User: The target is a type II toxin-antitoxin system death-on-curing family toxin from Candidatus Aenigmatarchaeota archaeon.

Target: MKIEYPSVDDIINANKKAVELLRATKAEKHEILAPKYKIEEIIEKAKGCEGSIKKKAAFLLVEINRKHLFASANKRTSFLVSADFLLANEGKIPLKRKEDVKFLIEIREGKRDLEEVIRWLDG

Starting nanobody, numbered sequentially: QVQLQESGGGLVQSGGSLRLSCAASRNGLRLVWVGWYRQAPGNQRELVASIFPDGETDYVDSVKGRFTISRDIAENTVYLQMNSLNPEDTAVYYCKGVRYGFGKTTEYWGKGTQVTVSS

Co-folded model of the target and the binder:
């Protein structure tokens, strides 16, 4: 079965939506900080990653969360890209509650390993 | 077709509380990105609170500390808890859901529920 991966434009558009949709505050701005090839590298590494769909989703989440590709909303963007990847390949979105936001912050702070992220995406 | 249903509106005295609910009216629609809007007579519809797929929430300043948006994943329902209501909160409250995917965003609106706050 062929795995559907995000394009560079899919990741950029996810950041735009993370910044702009349903925002009551307007302090954030959609702005790309990283060169396009850095985004391409993340996608190619996900393609080369051996393992489950969940492992690949966790990889995308962690890389986008930590790499500071955008001026703002990197945490939200990382979740949206990983969720969209899971939807496209497993037909499920891993919905999260307000209290789960702390986990995304801990990923950026280096406090979570990939296995923890895989389990967090699972439920 | 309408895929969202609001409930929980009504008449309440100033200082009182109400809890609004937003649920999918049809099977299969997951409440992923949800915003509560309100529209008072003579005004434009305004965003009040939102909850995002990752669980983050956002509020307009006029309701911070009084309103709380939350999600019940098992029941596929989003709530707006409204405390310390005042007459200026009187409006029709609408739930808006957004579904994101591959270059396409689909929006769904509820029909609205009236909230009336008497002095």
């Amino acid at each position: 079965m062929k795995i559907e991966y995000p394009s560079v434009d899919d990741i950029i558009n996810a950041n735009k939506k993370a910044v702009e949709l349903l925002r009551a505050t307007k302090a954030e701005k959609h702005e790309i900080l990283a060169p396009k090839y850095k985004i391409e590298e993340i996608i190619e590494k996900a393609k080369g990653c051996e393992g489950s769909i969940k492992k690949k989703a966790a990889f995308l989440l962690v890389e986008i969360n930590r790499k500071h590709l955008f001026a703002s909303a990197n945490k939200r963007t990382s979740f949206l890209v990983s969720a969209d990847f899971l939807l496209a390949n497993e037909g499920k979105i891993p919905l999260k509650r307000k209290e789960d936001v702390k986990f995304l912050i801990e990923i950026r702070e280096g406090k979570r390993d990939l296995e923890e992220v895989i389990r967090w995406l699972d439920g | 077709q309408v895929q969202l249903q609001e409930s929980g509106g009504g008449l309440v005295q100033s200082g009182g509380s109400l809890r609004l609910s937003c649920a999918a009216s049809r099977n299969g629609l997951r409440l992923v990105w949800v915003g509560w809007y309100r529209q008072a007579p003579g005004n434009q519809r305004e965003l009040v609170a939102s909850i995002f797929p990752d669980g983050e929430t956002d509020y307009v300043d006029s309701v911070k500390g009084r309103f709380t948006i939350s999600r019940d994943i098992a029941e596929n329902t989003v709530y707006l808890q409204m405390n310390s209501l005042n007459p200026e909160d009187t409006a029709v409250y609408y739930c808006k859901g957004v579904r994101y995917g591959f270059g396409k965003t689909t929006e769904y609106w509820g029909k609205g529920t009236q909230v009336t706050v008497s002095s």

Expert: The structures and binding effects here are computed, and would need experiments to confirm them.

User: Binder Ser50 in CDR2 hydrogen-bonds to target Leu22's backbone, and Phe102 in CDR3 rests on target Asp84 and Ala88. Is binding preserved, improved or reduced following S50M+F102W?

Expert: Reduced, by prediction. The mutant has no reliable docked position, so contacts cannot explain the loss.

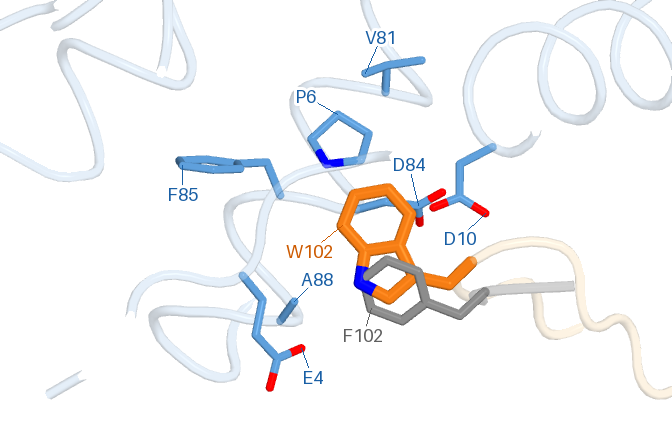
F102W near target Asp84 and Ala88, with the old side chain gray, the new one orange and target residues blue. Each close-up shows one of several predicted models, with close polar atoms joined by dashes; a bond that most other predictions lack is treated as absent in the text.

User: In CDR2, Gly55 grazes target Lys96, and Glu56 forms salt bridges with target Arg23 and Arg76. After G55W+E56G, does the nanobody bind more or less avidly?

Expert: Much less avidly, the prediction suggests. Its placement is uncertain, but losing the acid or crowding the glycine's space could be responsible.

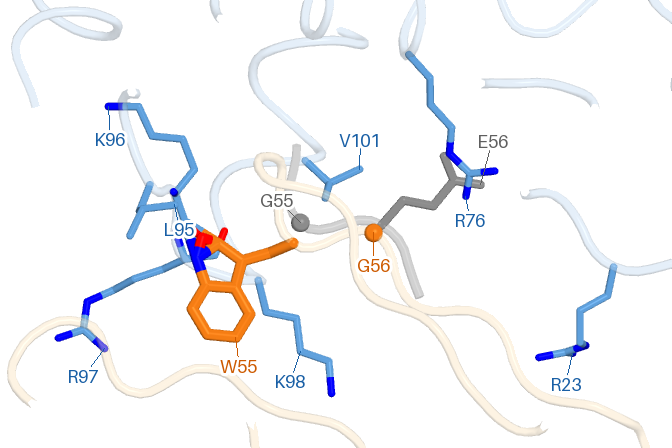
G55W+E56G near target Arg23, Arg76 and Lys96.

User: CDR2's Thr57 touches target Lys98. In CDR3, Gly103 brushes target Asn13, and Lys104 has no steady partner. Is the T57I+G103R+K104D mutant going to bind worse?

Expert: No, it is predicted to bind far better, and becomes the working design. Ile57 still touches Lys98, Arg103 forms a salt bridge with target Asp10, and Asp104's backbone hydrogen-bonds to target Lys17. Better charge matching along that target helix may explain the gain.

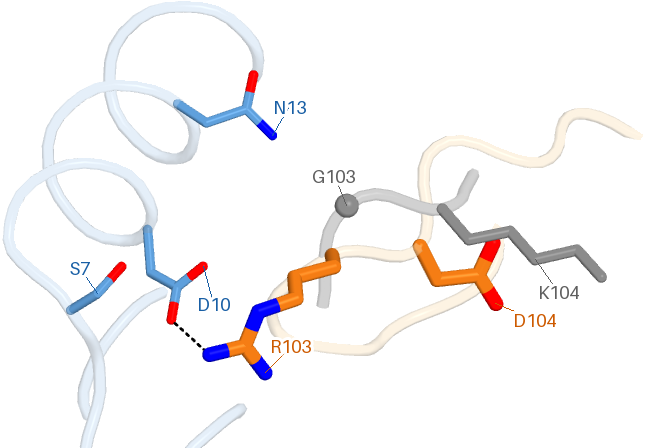
G103R+K104D near target Asp10 and Asn13.

User: CDR1's Trp33 covers target Lys17, Leu21, Leu22 and Leu80, CDR2's Asp58 pairs with target Arg23, and CDR3's Glu107 skims target Leu21. What's the effect of W33V+D58E+E107S?

Expert: Neutral, as modelled, so the working design stays. Val33 reaches only Leu22, and Ser107 has no lasting contact. Glu58 keeps the salt bridge and hydrogen-bonds to target Ala24's backbone, perhaps offsetting the lost ring.

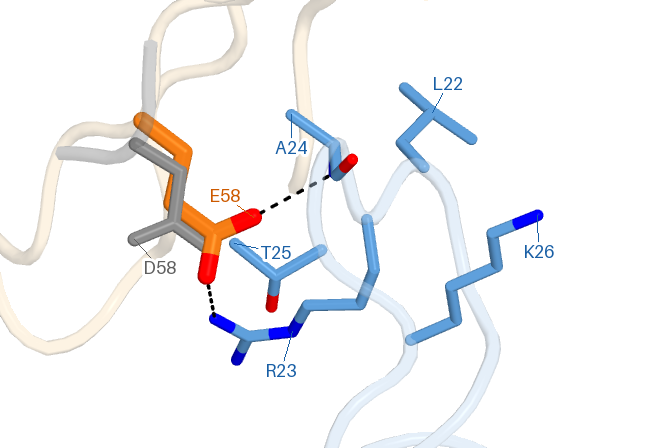
D58E near target Arg23 and Ala24.

User: CDR1's Leu29 has no stable contact, while CDR3's Tyr100 lies against target Leu80, Ala83, Leu87 and Ile93. True or false: with L29Y+Y100S, the nanobody no longer binds as well as the working design.

Expert: False; predicted binding improves, and both swaps are kept. Tyr29 also lacks a partner, and Ser100 only grazes the target. Binder Phe52 gains contact with target Leu22, so a smaller residue at 100 might let the nanobody settle differently.

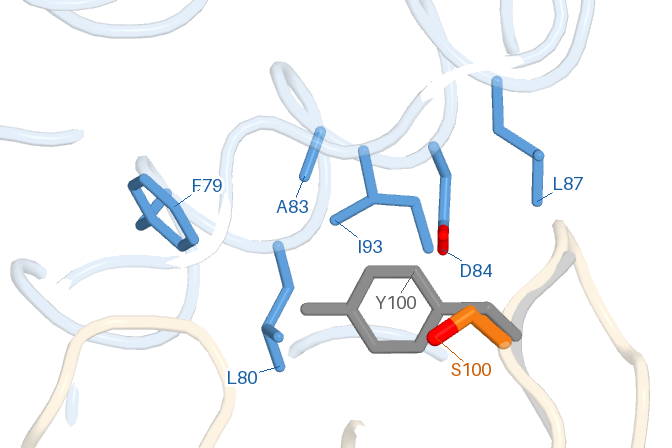
Y100S near target Leu80, Leu87 and Ile93.

User: CDR1's Gly35 brushes target Leu22. In CDR2, Phe52 touches target Leu22 and Arg23, while Pro53 meets target Phe79 and Leu80 and shares a backbone hydrogen bond with target Lys96. Can you tell me whether G35R+F52P+P53F improves or worsens binding?

Expert: It greatly worsens predicted binding. No convincing complex emerges; moving the proline may distort CDR2, and arginine may not fit at 35.

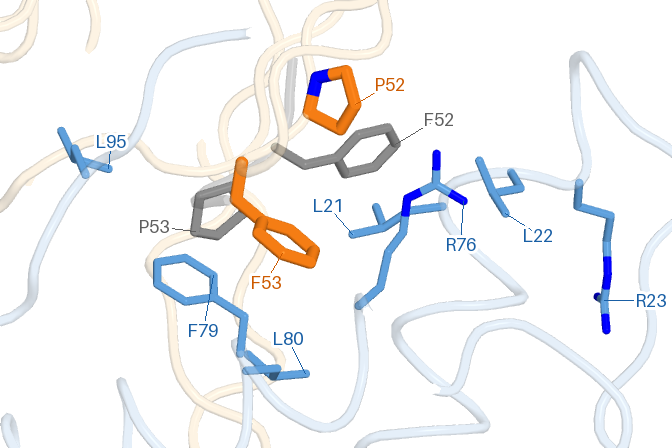
F52P+P53F near target Leu22, Phe79 and Leu80.

User: Binder Pro53 has those same partners, and Phe102 now nestles among target Pro6, Asp10, Val81, Asp84 and Phe85. Is binding preserved, improved or reduced following P53R+F102H?

Expert: Sharply reduced, in the prediction. The docking is unresolved, though both swaps put polar groups where nonpolar rings seem to fit.

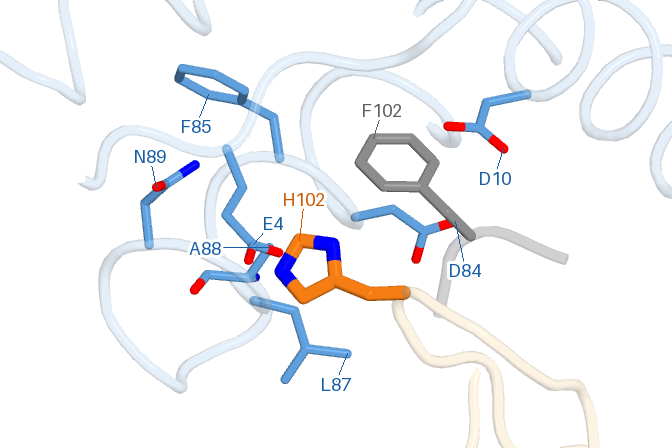
F102H laid onto the working design's pose, near target Asp10, Asp84 and Phe85.

User: Binder Ser50 and Phe52 both touch target Leu22. After S50R+F52H, does the nanobody bind more or less avidly?

Expert: Less avidly, as computed. Arg50 hydrogen-bonds to the target backbone at Arg23 and Ala24, and His52 at Leu22. Binder Trp33 loses target Lys17 and Leu21, so the new bonds may not repay the disturbed packing.

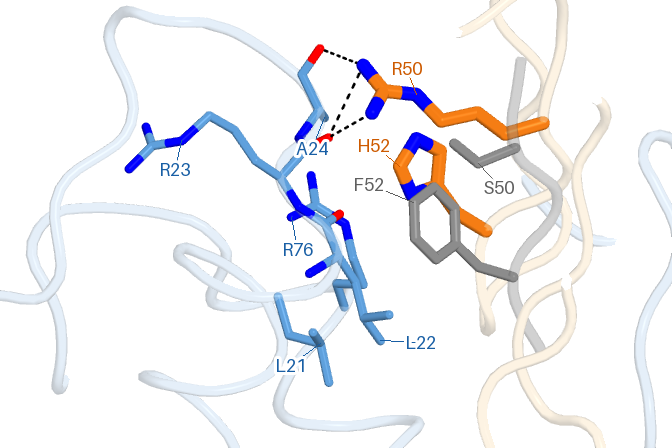
S50R+F52H near target Leu22, Arg23 and Ala24.

User: Binder Gly55 skims target Lys96, Glu56 bridges the two target arginines, and the binder's own Lys96, in CDR3, touches target Leu22. Is G55T+E56W+K96D going to bind worse?

Expert: Yes, far worse by prediction, with no dependable placement. This second loss involving 55 and 56 suggests the glycine, the acid or both matter.

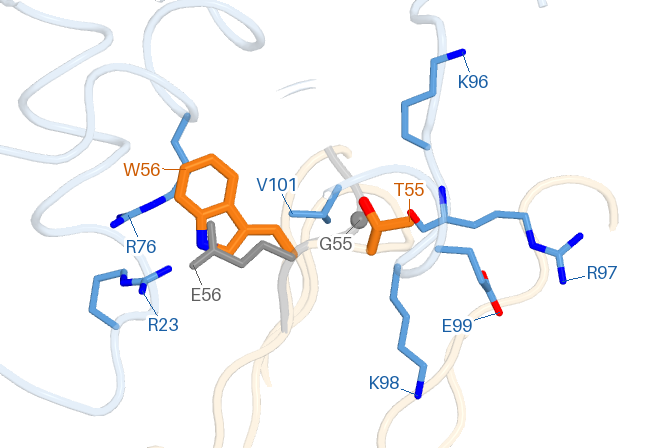
G55T+E56W laid onto the working design's pose, near target Arg23, Arg76 and Lys96.

User: Binder Trp33 covers the target's leucine patch, and Phe102 sits against target Pro6 and Phe85. What's the effect of W33R+F102S?

Expert: Negative, and strongly so in the prediction. No trustworthy arrangement appears, plausibly because two aromatic anchors vanish together.

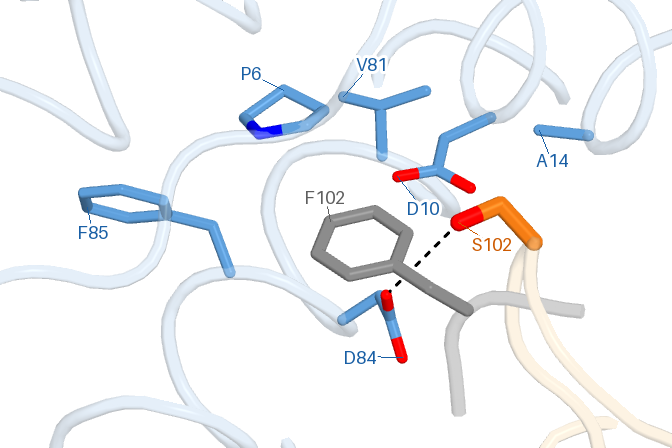
F102S near target Pro6, Val81 and Phe85.

User: Beside Phe102, binder Arg103 pairs with target Asp10. True or false: with F102Y+R103H, the nanobody no longer binds as well as the working design.

Expert: False; it is expected to bind better, and both swaps carry forward. Tyr102 keeps most of the ring's contacts and hydrogen-bonds to target Glu4's backbone, while His103 touches and hydrogen-bonds to Asp10. The pair seems to suit a site mixing polar and nonpolar groups.

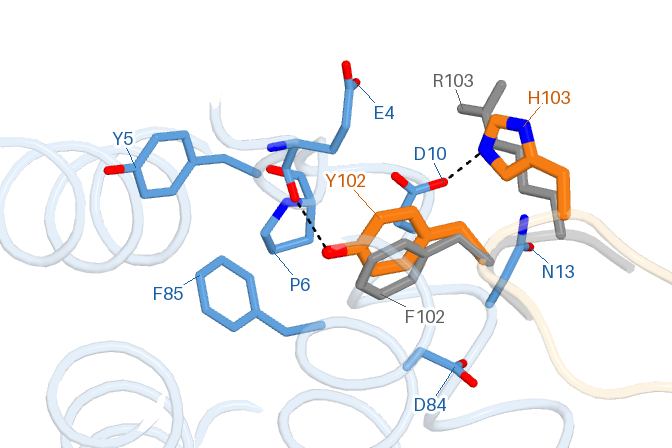
F102Y+R103H near target Glu4, Asp10 and Phe85.

User: CDR1's Leu31 grazes target Leu95, Ser50 bonds to target Leu22, and CDR3's Gly101 makes backbone hydrogen bonds to target Lys17 and Asp84. Does L31I+S50L+G101D improve or worsen binding?

Expert: It worsens modelled binding greatly. Ile31 stays peripheral, Leu50 loses serine's hydrogen bond, and Asp101 loses the bond to Asp84, which may repel it. Framework residues Tyr37 and Leu47 also let go of target Leu22.

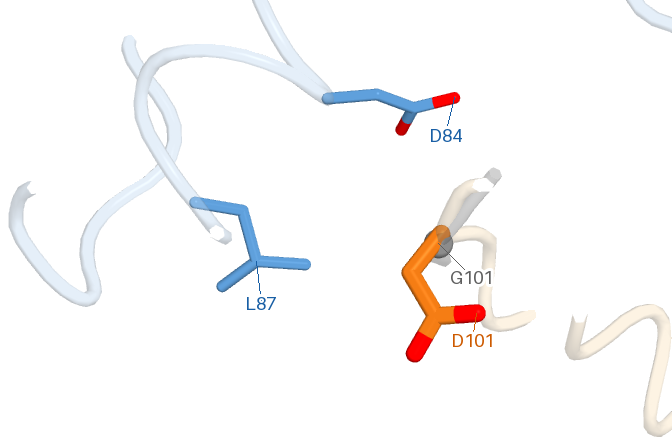
G101D near target Asp84 and Leu87.

User: Binder Leu31 brushes target Leu95, and CDR2's Asp54 leans on target Phe79. Is binding preserved, improved or reduced following L31Y+D54E?

Expert: Reduced, by prediction. Tyr31 adds little contact, while Glu54 gains a salt bridge with target Arg76. Binder Trp33 loses target Lys17 and Leu80, a cost that may outweigh the bridge.

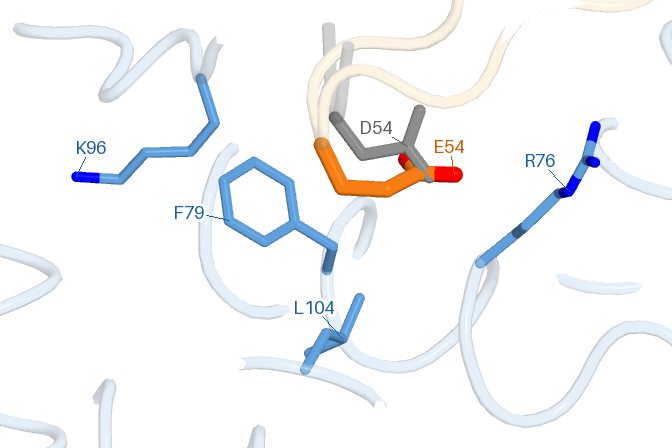
D54E near target Arg76, Phe79 and Leu104.

User: Binder Gly101 bonds to target Lys17 and Asp84, and Tyr102 to target Glu4. After G101R+Y102F, does the nanobody bind more or less avidly?

Expert: Far less avidly, as modelled. Arg101 touches target Leu87 and Phe102 stays packed, but those hydrogen bonds disappear. Phenylalanine serves in earlier working designs, so replacing glycine is the likelier main cause, though it is not isolated.

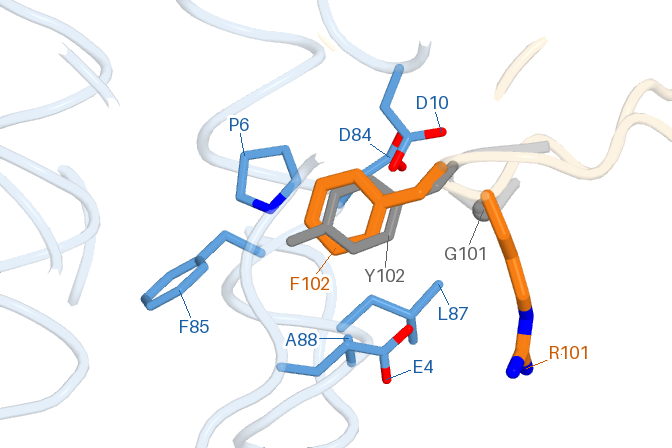
G101R+Y102F near target Glu4, Asp84 and Leu87.

User: Binder Phe52 rests on target Leu22 and Arg23, and Pro53 bonds to target Lys96's backbone. Is F52L+P53S going to bind worse?

Expert: Yes, predicted binding is weaker. Ser53 keeps the backbone bond, but Leu52 shifts to target Arg76 and Leu80, and binder Trp33 loses some packing. The original pair may hold CDR2 in a better shape.

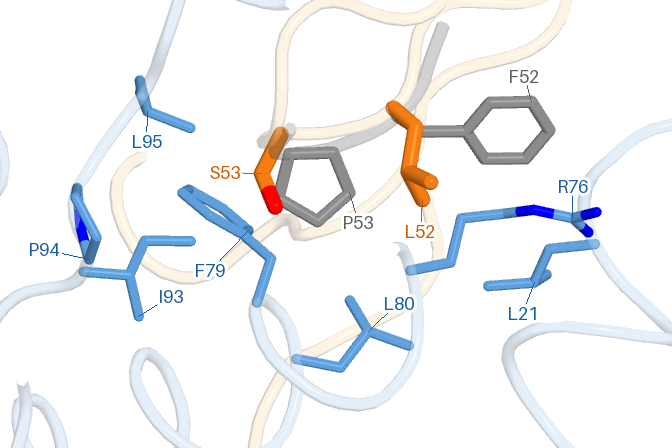
F52L+P53S near target Arg76, Phe79 and Leu80.

User: Binder Leu31 skims target Leu95, and Asp104's backbone bonds to target Lys17. What's the effect of L31K+D104R?

Expert: Negative, with a large predicted loss and no clear binding position. Added positive charge near Lys17 might be unfavorable, but there are no contacts to confirm it.

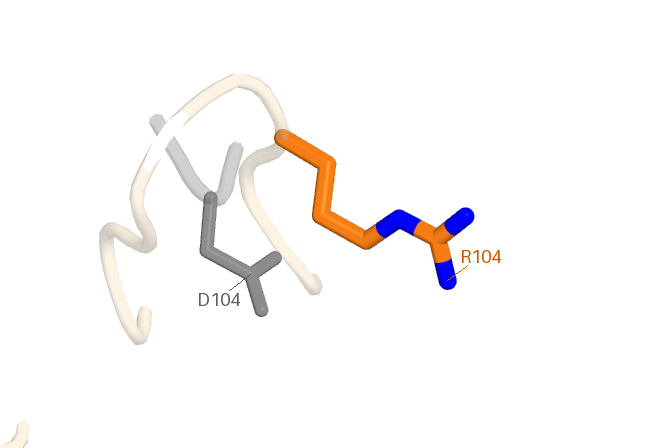
D104R laid onto the working design's pose, with no target residue close enough to draw.

User: Which design is best overall?

Expert: The one carrying L29Y+T57I+Y100S+F102Y+G103H+K104D, which has a confidently modelled interface and is predicted to bind far better than the start: QVQLQESGGGLVQSGGSLRLSCAASRNGYRLVWVGWYRQAPGNQRELVASIFPDGEIDYVDSVKGRFTISRDIAENTVYLQMNSLNPEDTAVYYCKGVRSGYHDTTEYWGKGTQVTVSS

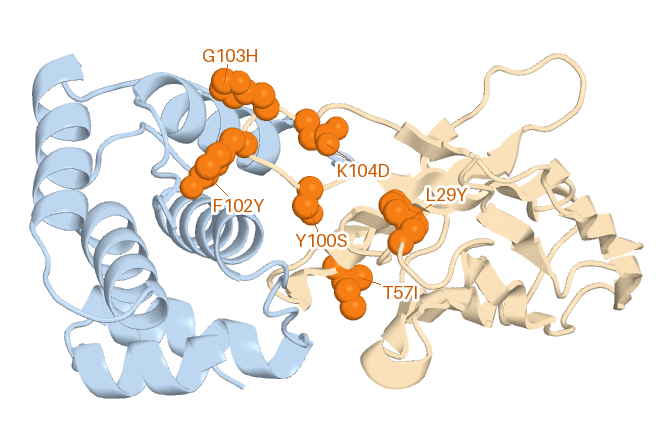
The final complex, with the target pale blue, the binder pale orange and side chains that differ from the start as orange spheres.

User: What does this target want from a binder?

Expert: The predictions favor nonpolar cover for target Leu21, Leu22 and Leu80, supplied by binder Trp33, Tyr37, Leu47 and Phe52, although one mutant tolerates valine at 33. In CDR2, they favor a small hydrogen-bonding Ser50, Pro53 and Gly55 against target Lys96's backbone, and an acid at 56 for target Arg23 and Arg76.

In CDR3, they favor a small residue at 100, glycine at 101, tyrosine at 102, a hydrogen-bond donor at 103 facing target Asp10, and aspartate at 104. They disfavor bulk at 50, 55 or 101, and new polar bonds gained at the expense of existing packing. Every mutant combines swaps, so each single-position preference remains an inference.